# Designing a minibinder against IprA

The target is the IprA winged helix-turn-helix domain-containing protein from Enterobacteriaceae: MKSTFNPVEMAGPISTRVESPYLTILLDTLDSHLRYQQCPVGKRITISAAHQPNCYIIRKGALSLYRQPDDILIELIEAPTLRGIIPVHESSRSIHILRVIEPAEIATLNKEDLYALLTEHNLWEPYARHLQLIASMAAEVLFKLVSPTVFEQVRYQLFELMSKPQTLRESITAENYIRGKTRLSRSAVMNVLSALKAGGYITILNGHLKEIKHIPAQF

The starting binder has 69 residues: MTKKERKAIKKKVKKYAKVAKKYGLEEIAELVAAGYLVENGISPEDFPKLMKAMDKGKGLDYILKFLDK

Modelled complex:
Amino acid sequence: MKSTFNPVEMAGPISTRVESPYLTILLDTLDSHLRYQQCPVGKRITISAAHQPNCYIIRKGALSLYRQPDDILIELIEAPTLRGIIPVHESSRSIHILRVIEPAEIATLNKEDLYALLTEHNLWEPYARHLQLIASMAAEVLFKLVSPTVFEQVRYQLFELMSKPQTLRESITAENYIRGKTRLSRSAVMNVLSALKAGGYITILNGHLKEIKHIPAQF
Amino acid sequence: MTKKERKAIKKKVKKYAKVAKKYGLEEIAELVAAGYLVENGISPEDFPKLMKAMDKGKGLDYILKFLDK
């Protein structure tokens, strides 16, 4: 049965100031090839699955993002930003409305023309990095919705801890690191760590993570 | 990407795609999957092809086939 709680709907508006050096690189080259229109407060731009040829480059102003038909405010957006670049699937009945809340300068471009400009000016790498940055922010939404099992949360944090310098890894117990990074109880964390140690998947000495040999994706 | 890395990413992609469909967030799952490919060094030749596949609603299919290679 589908949950009646939707974290995206319940998140409330968040003012996002995106620190993307890749967007700056893109705009430094693209601005001279774009035609910006002055968009007054209250102007609306519709993004829907049925019509996805256009993206929007916004170099000045602020906007709100709403989801139809329930008019849920999902984001407060500060320029500069790139919108409409994420496809909206036909199976998603979502219609998103950008509404100008501070006077904006917006260029409208179809995706084919955007891609042609990226190719012409050798901008695919910064575009990919910008998309990756957006994707990492979107991953947090999915992480909250998926609600990973205790095992998956512990597994993730063990790999994160193993990625740290050895002196840091040795300054904190695996249990304390994981508990500081999650909301898991001590017993939940210790149950997983004990099972992984007993199975020979990890080595813990005096509470400190020494080695990850192999951690299965489940159980 | 190594074969081991491809398998791990594929499992994450499938898990998130299933859950995202439940909540009507298929686009976000597809975007996250594309981000994994960029993070793991998708070539400059392949990335534009991925973008075009995503525009046609075939992004997830492209990603899964790419990971099976």
């Amino acid at each position: 049965m589908k949950s009646t709680f939707n974290p995206v709907e319940m998140a409330g508006p968040i003012s996002t100031r995106v620190e993307s050096p890749y967007l700056t690189i893109l705009l430094d080259t693209l601005d001279s090839h774009l035609r910006y229109q002055q968009c007054p407060v209250g102007k609306r731009i519709t993004i829907s699955a049925a019509h996805q040829p256009n993206c929007y480059i916004i170099r000045k102003g602020a906007l709100s993002l709403y989801r139809q038909p329930d008019d849920i405010l999902i984001e407060l957006i500060e320029a500069p930003t790139l919108r409409g670049i994420i496809p909206v699937h036909e199976s998603s009945r979502s219609i998103h409305i950008l509404r100008v809340i501070e006077p904006a300068e917006i260029a409208t471009l179809n995706k084919e023309d955007l891609y042609a400009l990226l190719t012409e000016h050798n901008l695919w790498e910064p575009y990919a990095r910008h998309l990756q940055l957006i994707a990492s922010m979107a991953a947090e939404v999915l992480f909250k919705l998926v609600s990973p099992t205790v095992f998956e949360q512990v597994r993730y944090q063990l790999f994160e801890l193993m990625s740290k310098p050895q002196t840091l890894r040795e300054s904190i117990t695996a249990e304390n690191y994981i508990r500081g990074k999650t909301r898991l109880s001590r017993s939940a964390v210790m149950n997983v760590l004990s099972a992984l140690k007993a199975g020979g998947y990890i080595t813990i000495l005096n509470g400190h993570l020494k080695e990850i040999k192999h951690i299965p994706a489940q159980f | 990407m190594t074969k081991k890395e491809r398998k791990a990413i594929k499992k994450k992609v499938k898990k998130y795609a299933k859950v995202a469909k439940k909540y009507g967030l298929e686009e976000i799952a597809e975007l996250v999957a594309a981000g994994y490919l960029v993070e793991n060094g998708i070539s400059p030749e392949d990335f534009p092809k991925l973008m075009k596949a995503m525009d046609k609603g075939k992004g997830l299919d492209y990603i899964l086939k790419f990971l099976d290679k």

The site centres on a largely nonpolar helical surface, from target W124 to V146. Binder helix 2 covers its middle and reaches the loop carrying target H89. Helix 1 lies near target L142, and helix 3 spans target W124, Y115 and K111.

All structures and changes in binding here are computed, not measured. Each design mutates the template, meaning the best binder so far. Residues belong to the binder unless labelled as the target's.

## Helices 2 and 3

How does the E39→M + M51→R design bind compared with the template?

Prediction: Far more weakly, and no reliable complex emerges. E39 only grazes target Q132, but M51 nestles against target Y115, Y127 and L131. Burying arginine's charge there is the likelier problem.

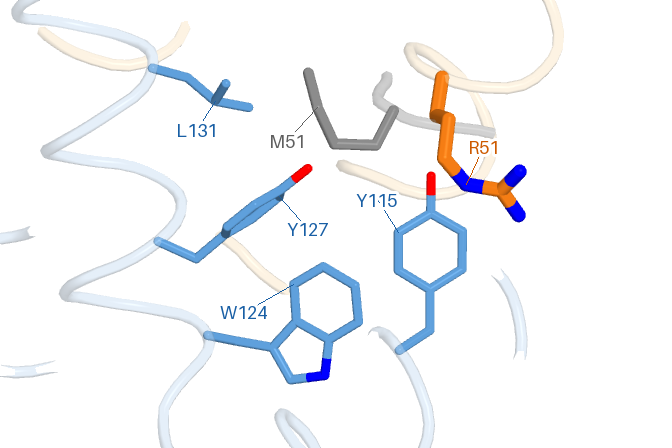
M51→R beside target Y115, Y127 and L131, with the old side chain gray, the new one orange and target residues blue. In every panel, a dashed line is a polar contact in that particular model; a bond that most other predictions lack is treated as absent in the text.

Is the G35→K + M54→V design a poorer binder?

Prediction: Yes, much poorer, with no dependable placement on the target. In the template, M54 rests on target P87, and G35 skims target Q132 and A135. A long lysine may not fit where glycine does.

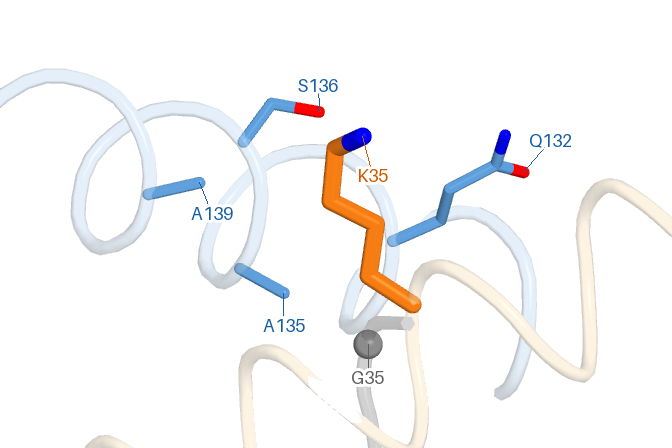
G35→K with target Q132, A135, S136 and A139.

Does E26→L + E27→D + F47→K reduce binding?

Prediction: Yes, severely, leaving the binder's position uncertain. The original glutamates hydrogen-bond around target H89, S91 and S92, while F47 sits among target W124, Y127, A128 and L131. Lysine probably suits that oily patch badly, though its effect is not isolated.

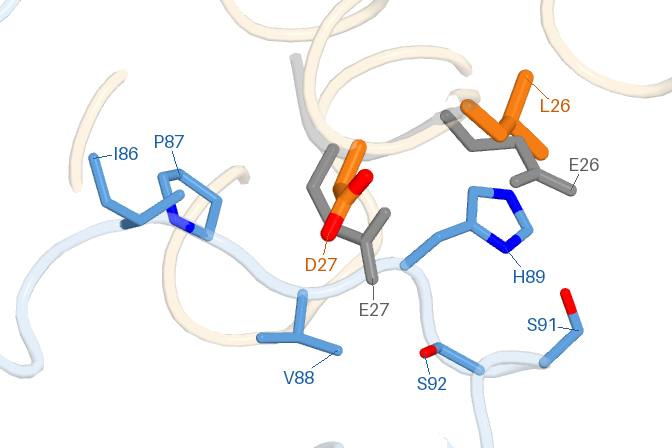
E26→L + E27→D near target H89, S91 and S92.

If we make E27→P + M54→V, do we lose affinity?

Prediction: Yes, computed affinity falls. V54 still meets target P87. P27 touches target P87 and H89 but lacks glutamate's hydrogen bonds to target H89 and S92, and proline may also strain helix 2.

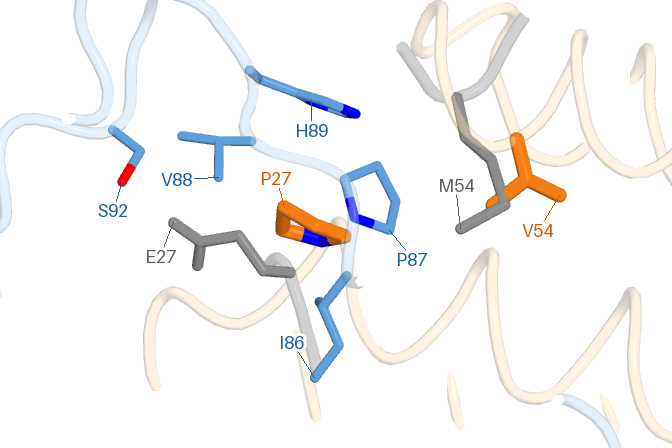
E27→P + M54→V with target P87, H89 and S92.

How does M51→V + D55→E compare with the template?

Prediction: It binds more weakly. E55 preserves the salt bridge to target K111 and the hydrogen bond to target Y115. V51 gains target W124 but loses target Y127 and L131, suggesting that valine is too short to fill methionine's place.

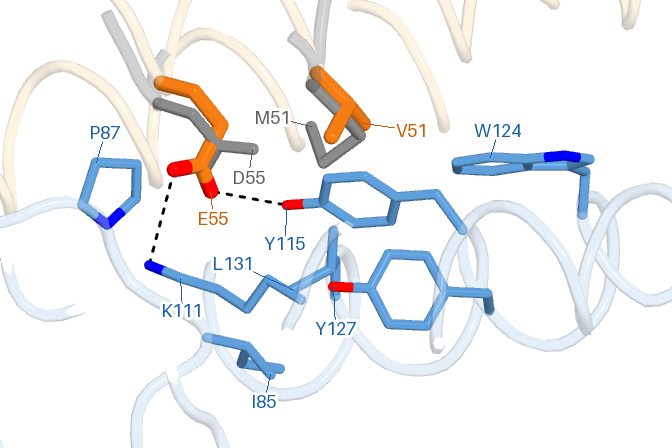
M51→V + D55→E among target K111, Y115, Y127 and L131.

## The edges of the site

Is the Y23→N + K52→R design a poorer binder?

Prediction: No, a better one, and it becomes the template. On helix 1, N23 gives up most of tyrosine's contact with target L145. On helix 3, R52 stays against target Y115 and adds a salt bridge to target E112. That charge pair plausibly helps, but neither mutation is tested alone.

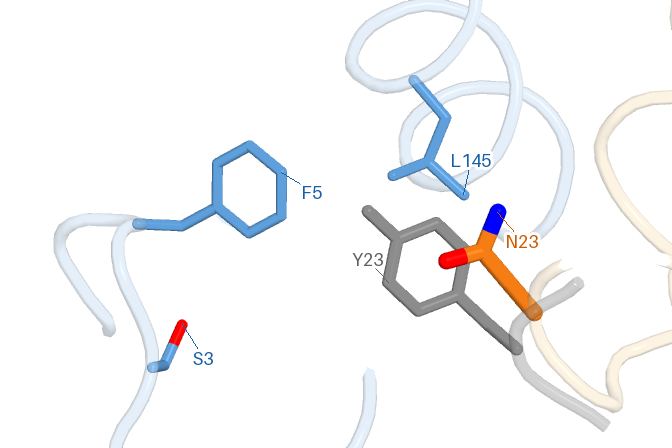
Y23→N near target S3, F5 and L145.

Does K15→Y + E30→S reduce binding?

Prediction: Yes, it does. K15 lies against target V146 and E30 hydrogen-bonds to target H89, whereas neither replacement holds a lasting contact. Either loss could contribute.

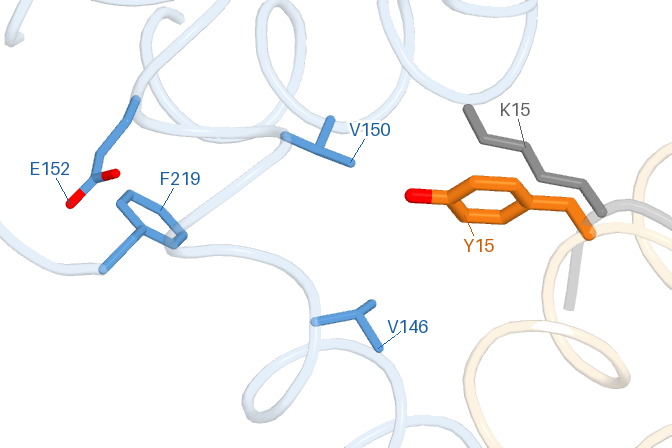
K15→Y with target V146, V150, E152 and F219.

## Helix 2 and its neighbours

If we make N23→T + E27→N + V32→A, do we lose affinity?

Prediction: Yes, modelled affinity drops sharply. T23 merely brushes target R183, and N27 loses the hydrogen bond to the backbone of target H89. A32 keeps target A139 but not target A138 or L142. Polar and nonpolar losses may add up.

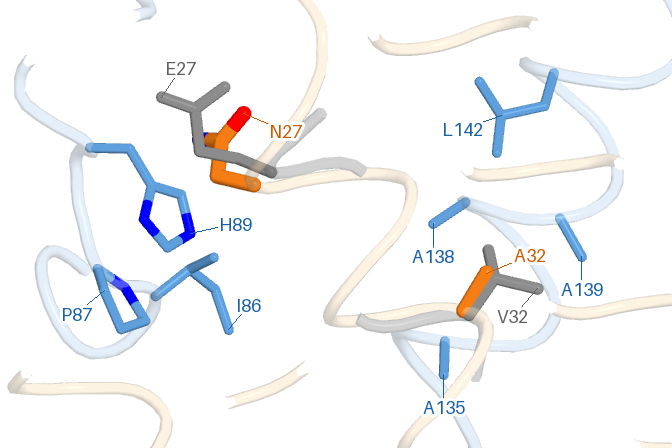
E27→N + V32→A beside target H89, A138, A139 and L142.

How does the A29→Q + L31→M design bind relative to the template?

Prediction: Much more weakly. The binder shifts, and position 29 grazes target H89 instead of target L142. M31 retains target I86, L131 and I134 but loses target A135. The longer side chains may unseat helix 2.

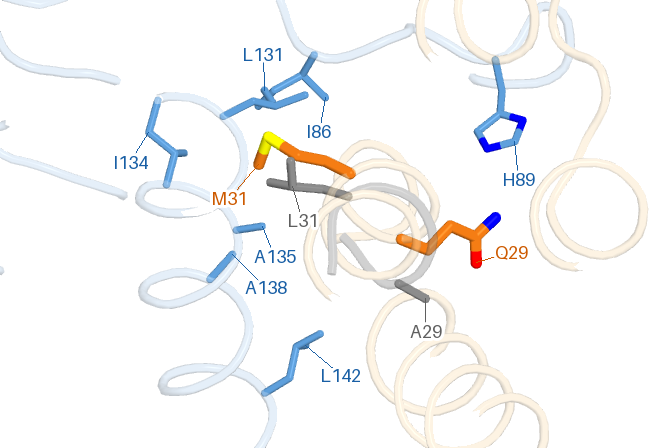
A29→Q + L31→M with target I86, H89, A135 and L142.

Is the Y16→F + E30→A design a poorer binder?

Prediction: Yes, poorer. The binder moves again. F16 stays on target L142 while trading target V146 for F143, and alanine cannot supply E30's hydrogen bond to target H89. Their separate effects are unknown.

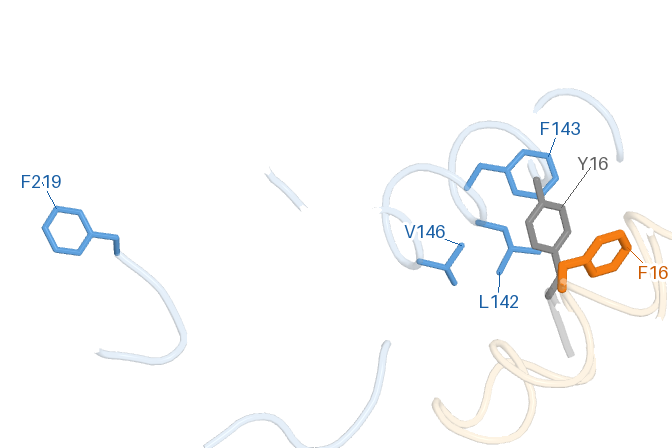
Y16→F beside target L142, F143 and V146.

## The rim and the binder's loops

Does K15→Y + R52→E + D55→E reduce binding?

Prediction: Yes, greatly. Y15 hardly reaches target V146, and E55 maintains the bonds to target K111 and Y115. E52 loses both target E112 and Y115, plausibly because its negative charge now repels the target's glutamate.

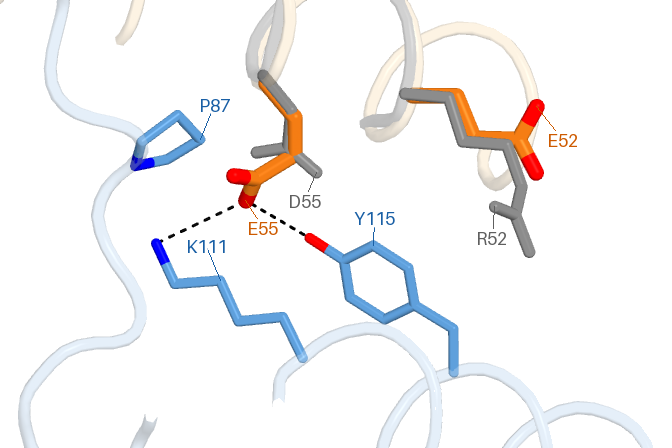
R52→E + D55→E near target P87, K111 and Y115, with the old binder laid onto the new pose.

If we make V19→I + P44→L + G57→N, do we lose affinity?

Prediction: No, we expect to gain it, and this becomes the template. I19 loosens its hold on target L145 and V146, and N57 only skims target P87. In a loop where proline had no stable contact, L44 settles against target W124 and E125. This added packing may explain the gain, which comes even though E27 and E30 lose their hydrogen bonds to target H89.

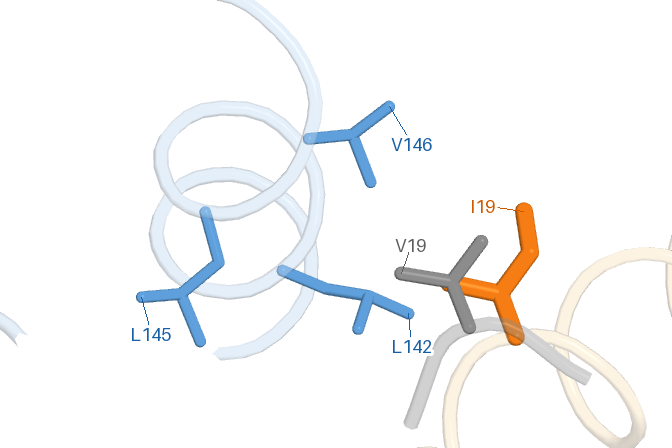
V19→I with target L142, L145 and V146.

## Along the target's helix

How does L31→M + V32→A + V38→I compare with the template?

Prediction: It binds more weakly. M31 exchanges target I134 for A138, A32 still meets target A138 and A139, and I38 adds target L131. These contacts do not clearly explain the decline.

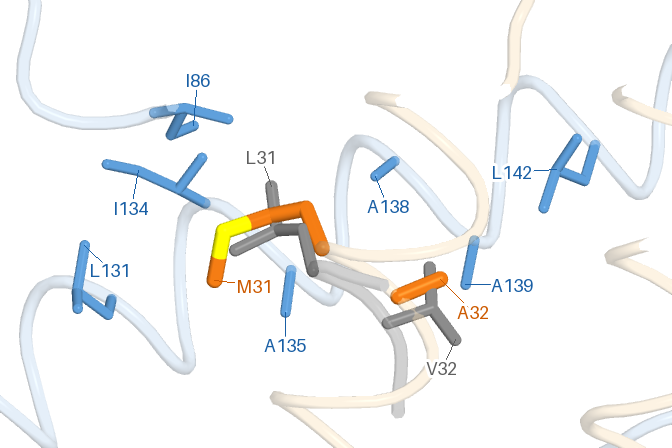
L31→M + V32→A among target I134, A135, A138 and A139.

Is the N23→H + I28→L design a poorer binder?

Prediction: No, roughly an equivalent one, so the template stays. H23 leans on target L145 in place of a backbone hydrogen bond to target R183. L28 keeps target A138 and L142 and adds target V141, so either branched side chain seems to fit.

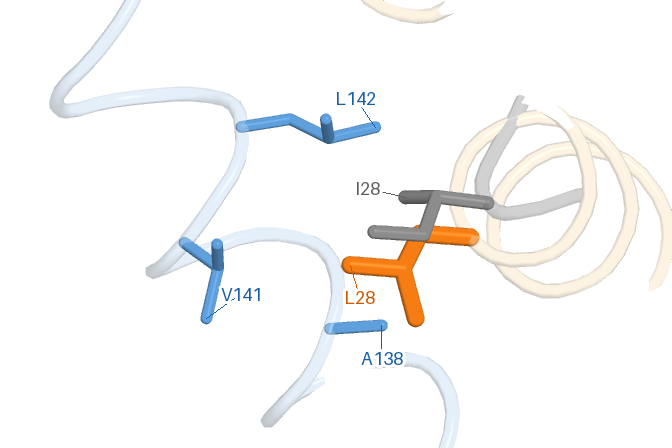
I28→L against target A138, V141 and L142.

Does G24→N + L25→K + Y62→F reduce binding?

Prediction: No, binding roughly holds, and the template is unchanged. Neither N24 nor F62 engages the target steadily. K25 makes fuller contact with target L145 than leucine does, but nears the positive target R67, so the effects may cancel.

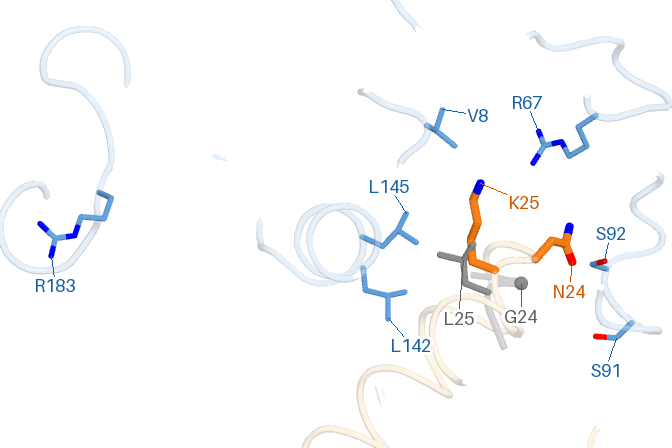
G24→N + L25→K near target R67, L145 and R183.

## From helix 3 to the centre

If we make Y16→F + D55→A, do we lose affinity?

Prediction: Yes, computed affinity falls steeply. F16 retains target L142 and F143, whereas A55 forfeits the salt bridge to target K111 and the hydrogen bond to target Y115. The missing carboxylate is the likelier cause.

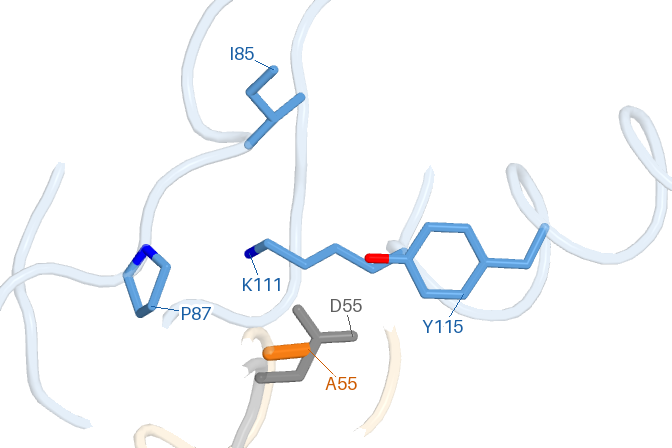
D55→A with target I85, P87, K111 and Y115.

How does the V38→M + R52→K design bind compared with the template?

Prediction: Far more weakly. K52 remains positive yet loses the bridge to target E112. The longer M38 reaches target L131 as L31 loses it, and L44 leaves target W124. Crowding and the broken charge pair could both matter.

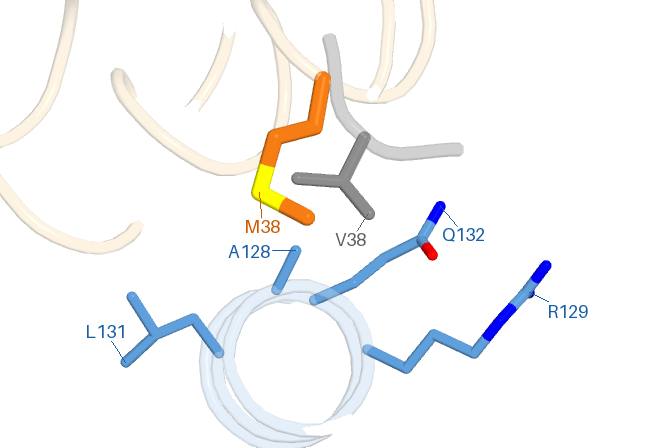
V38→M beside target A128, R129, L131 and Q132.

Is the N23→W + L31→W + L44→M design a poorer binder?

Prediction: Yes, poorer. W23 swaps the backbone hydrogen bond to target R183 for contact with target L145 and V146. W31 keeps leucine's partners, and M44 adds target A128. The contacts give no clear cause, although tryptophan may be too bulky at 31.

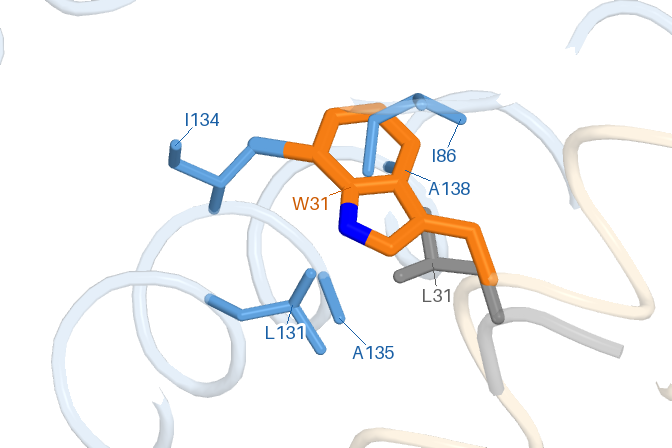
L31→W among target I86, L131, I134 and A135.

## The whole interface

The best design carries Y23→N + K52→R and V19→I + P44→L + G57→N, and is predicted to bind far better than the start: MTKKERKAIKKKVKKYAKIAKKNGLEEIAELVAAGYLVENGISLEDFPKLMRAMDKNKGLDYILKFLDK

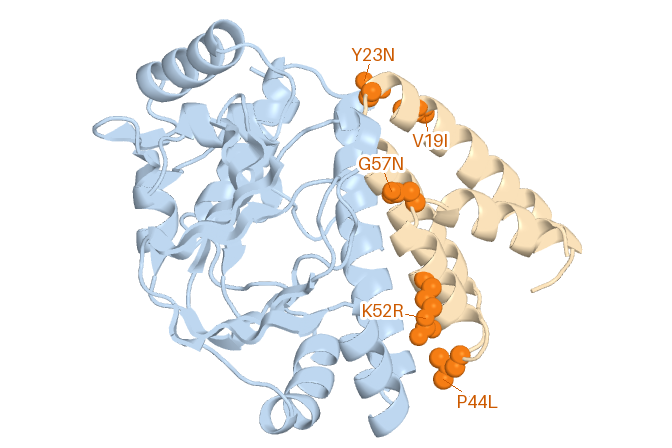
The final complex, with the target pale blue, the binder pale orange and side chains that differ from the start as orange spheres.

The predictions favor a closely fitted nonpolar face. Aliphatic I28, L31, V32 and V38 follow the target's helix, with little apparent room at G35. Aromatic Y16 covers target L142 and F143, while L44, F47, P48 and M51 cover the patch around target W124 and Y127.

At the rim, they favor arginine at 52 for target E112 and a carboxylate at 55 for target K111 and Y115. Positions 23 to 25 appear more tolerant, and the hydrogen bonds to target H89 can be lost in an improved design.

Because the mutations come in groups, the cautions are inferences: avoid charges at 47 and 51, larger side chains at 31, 35 and 38, smaller ones at 32 and 51, and anything that breaks either salt bridge.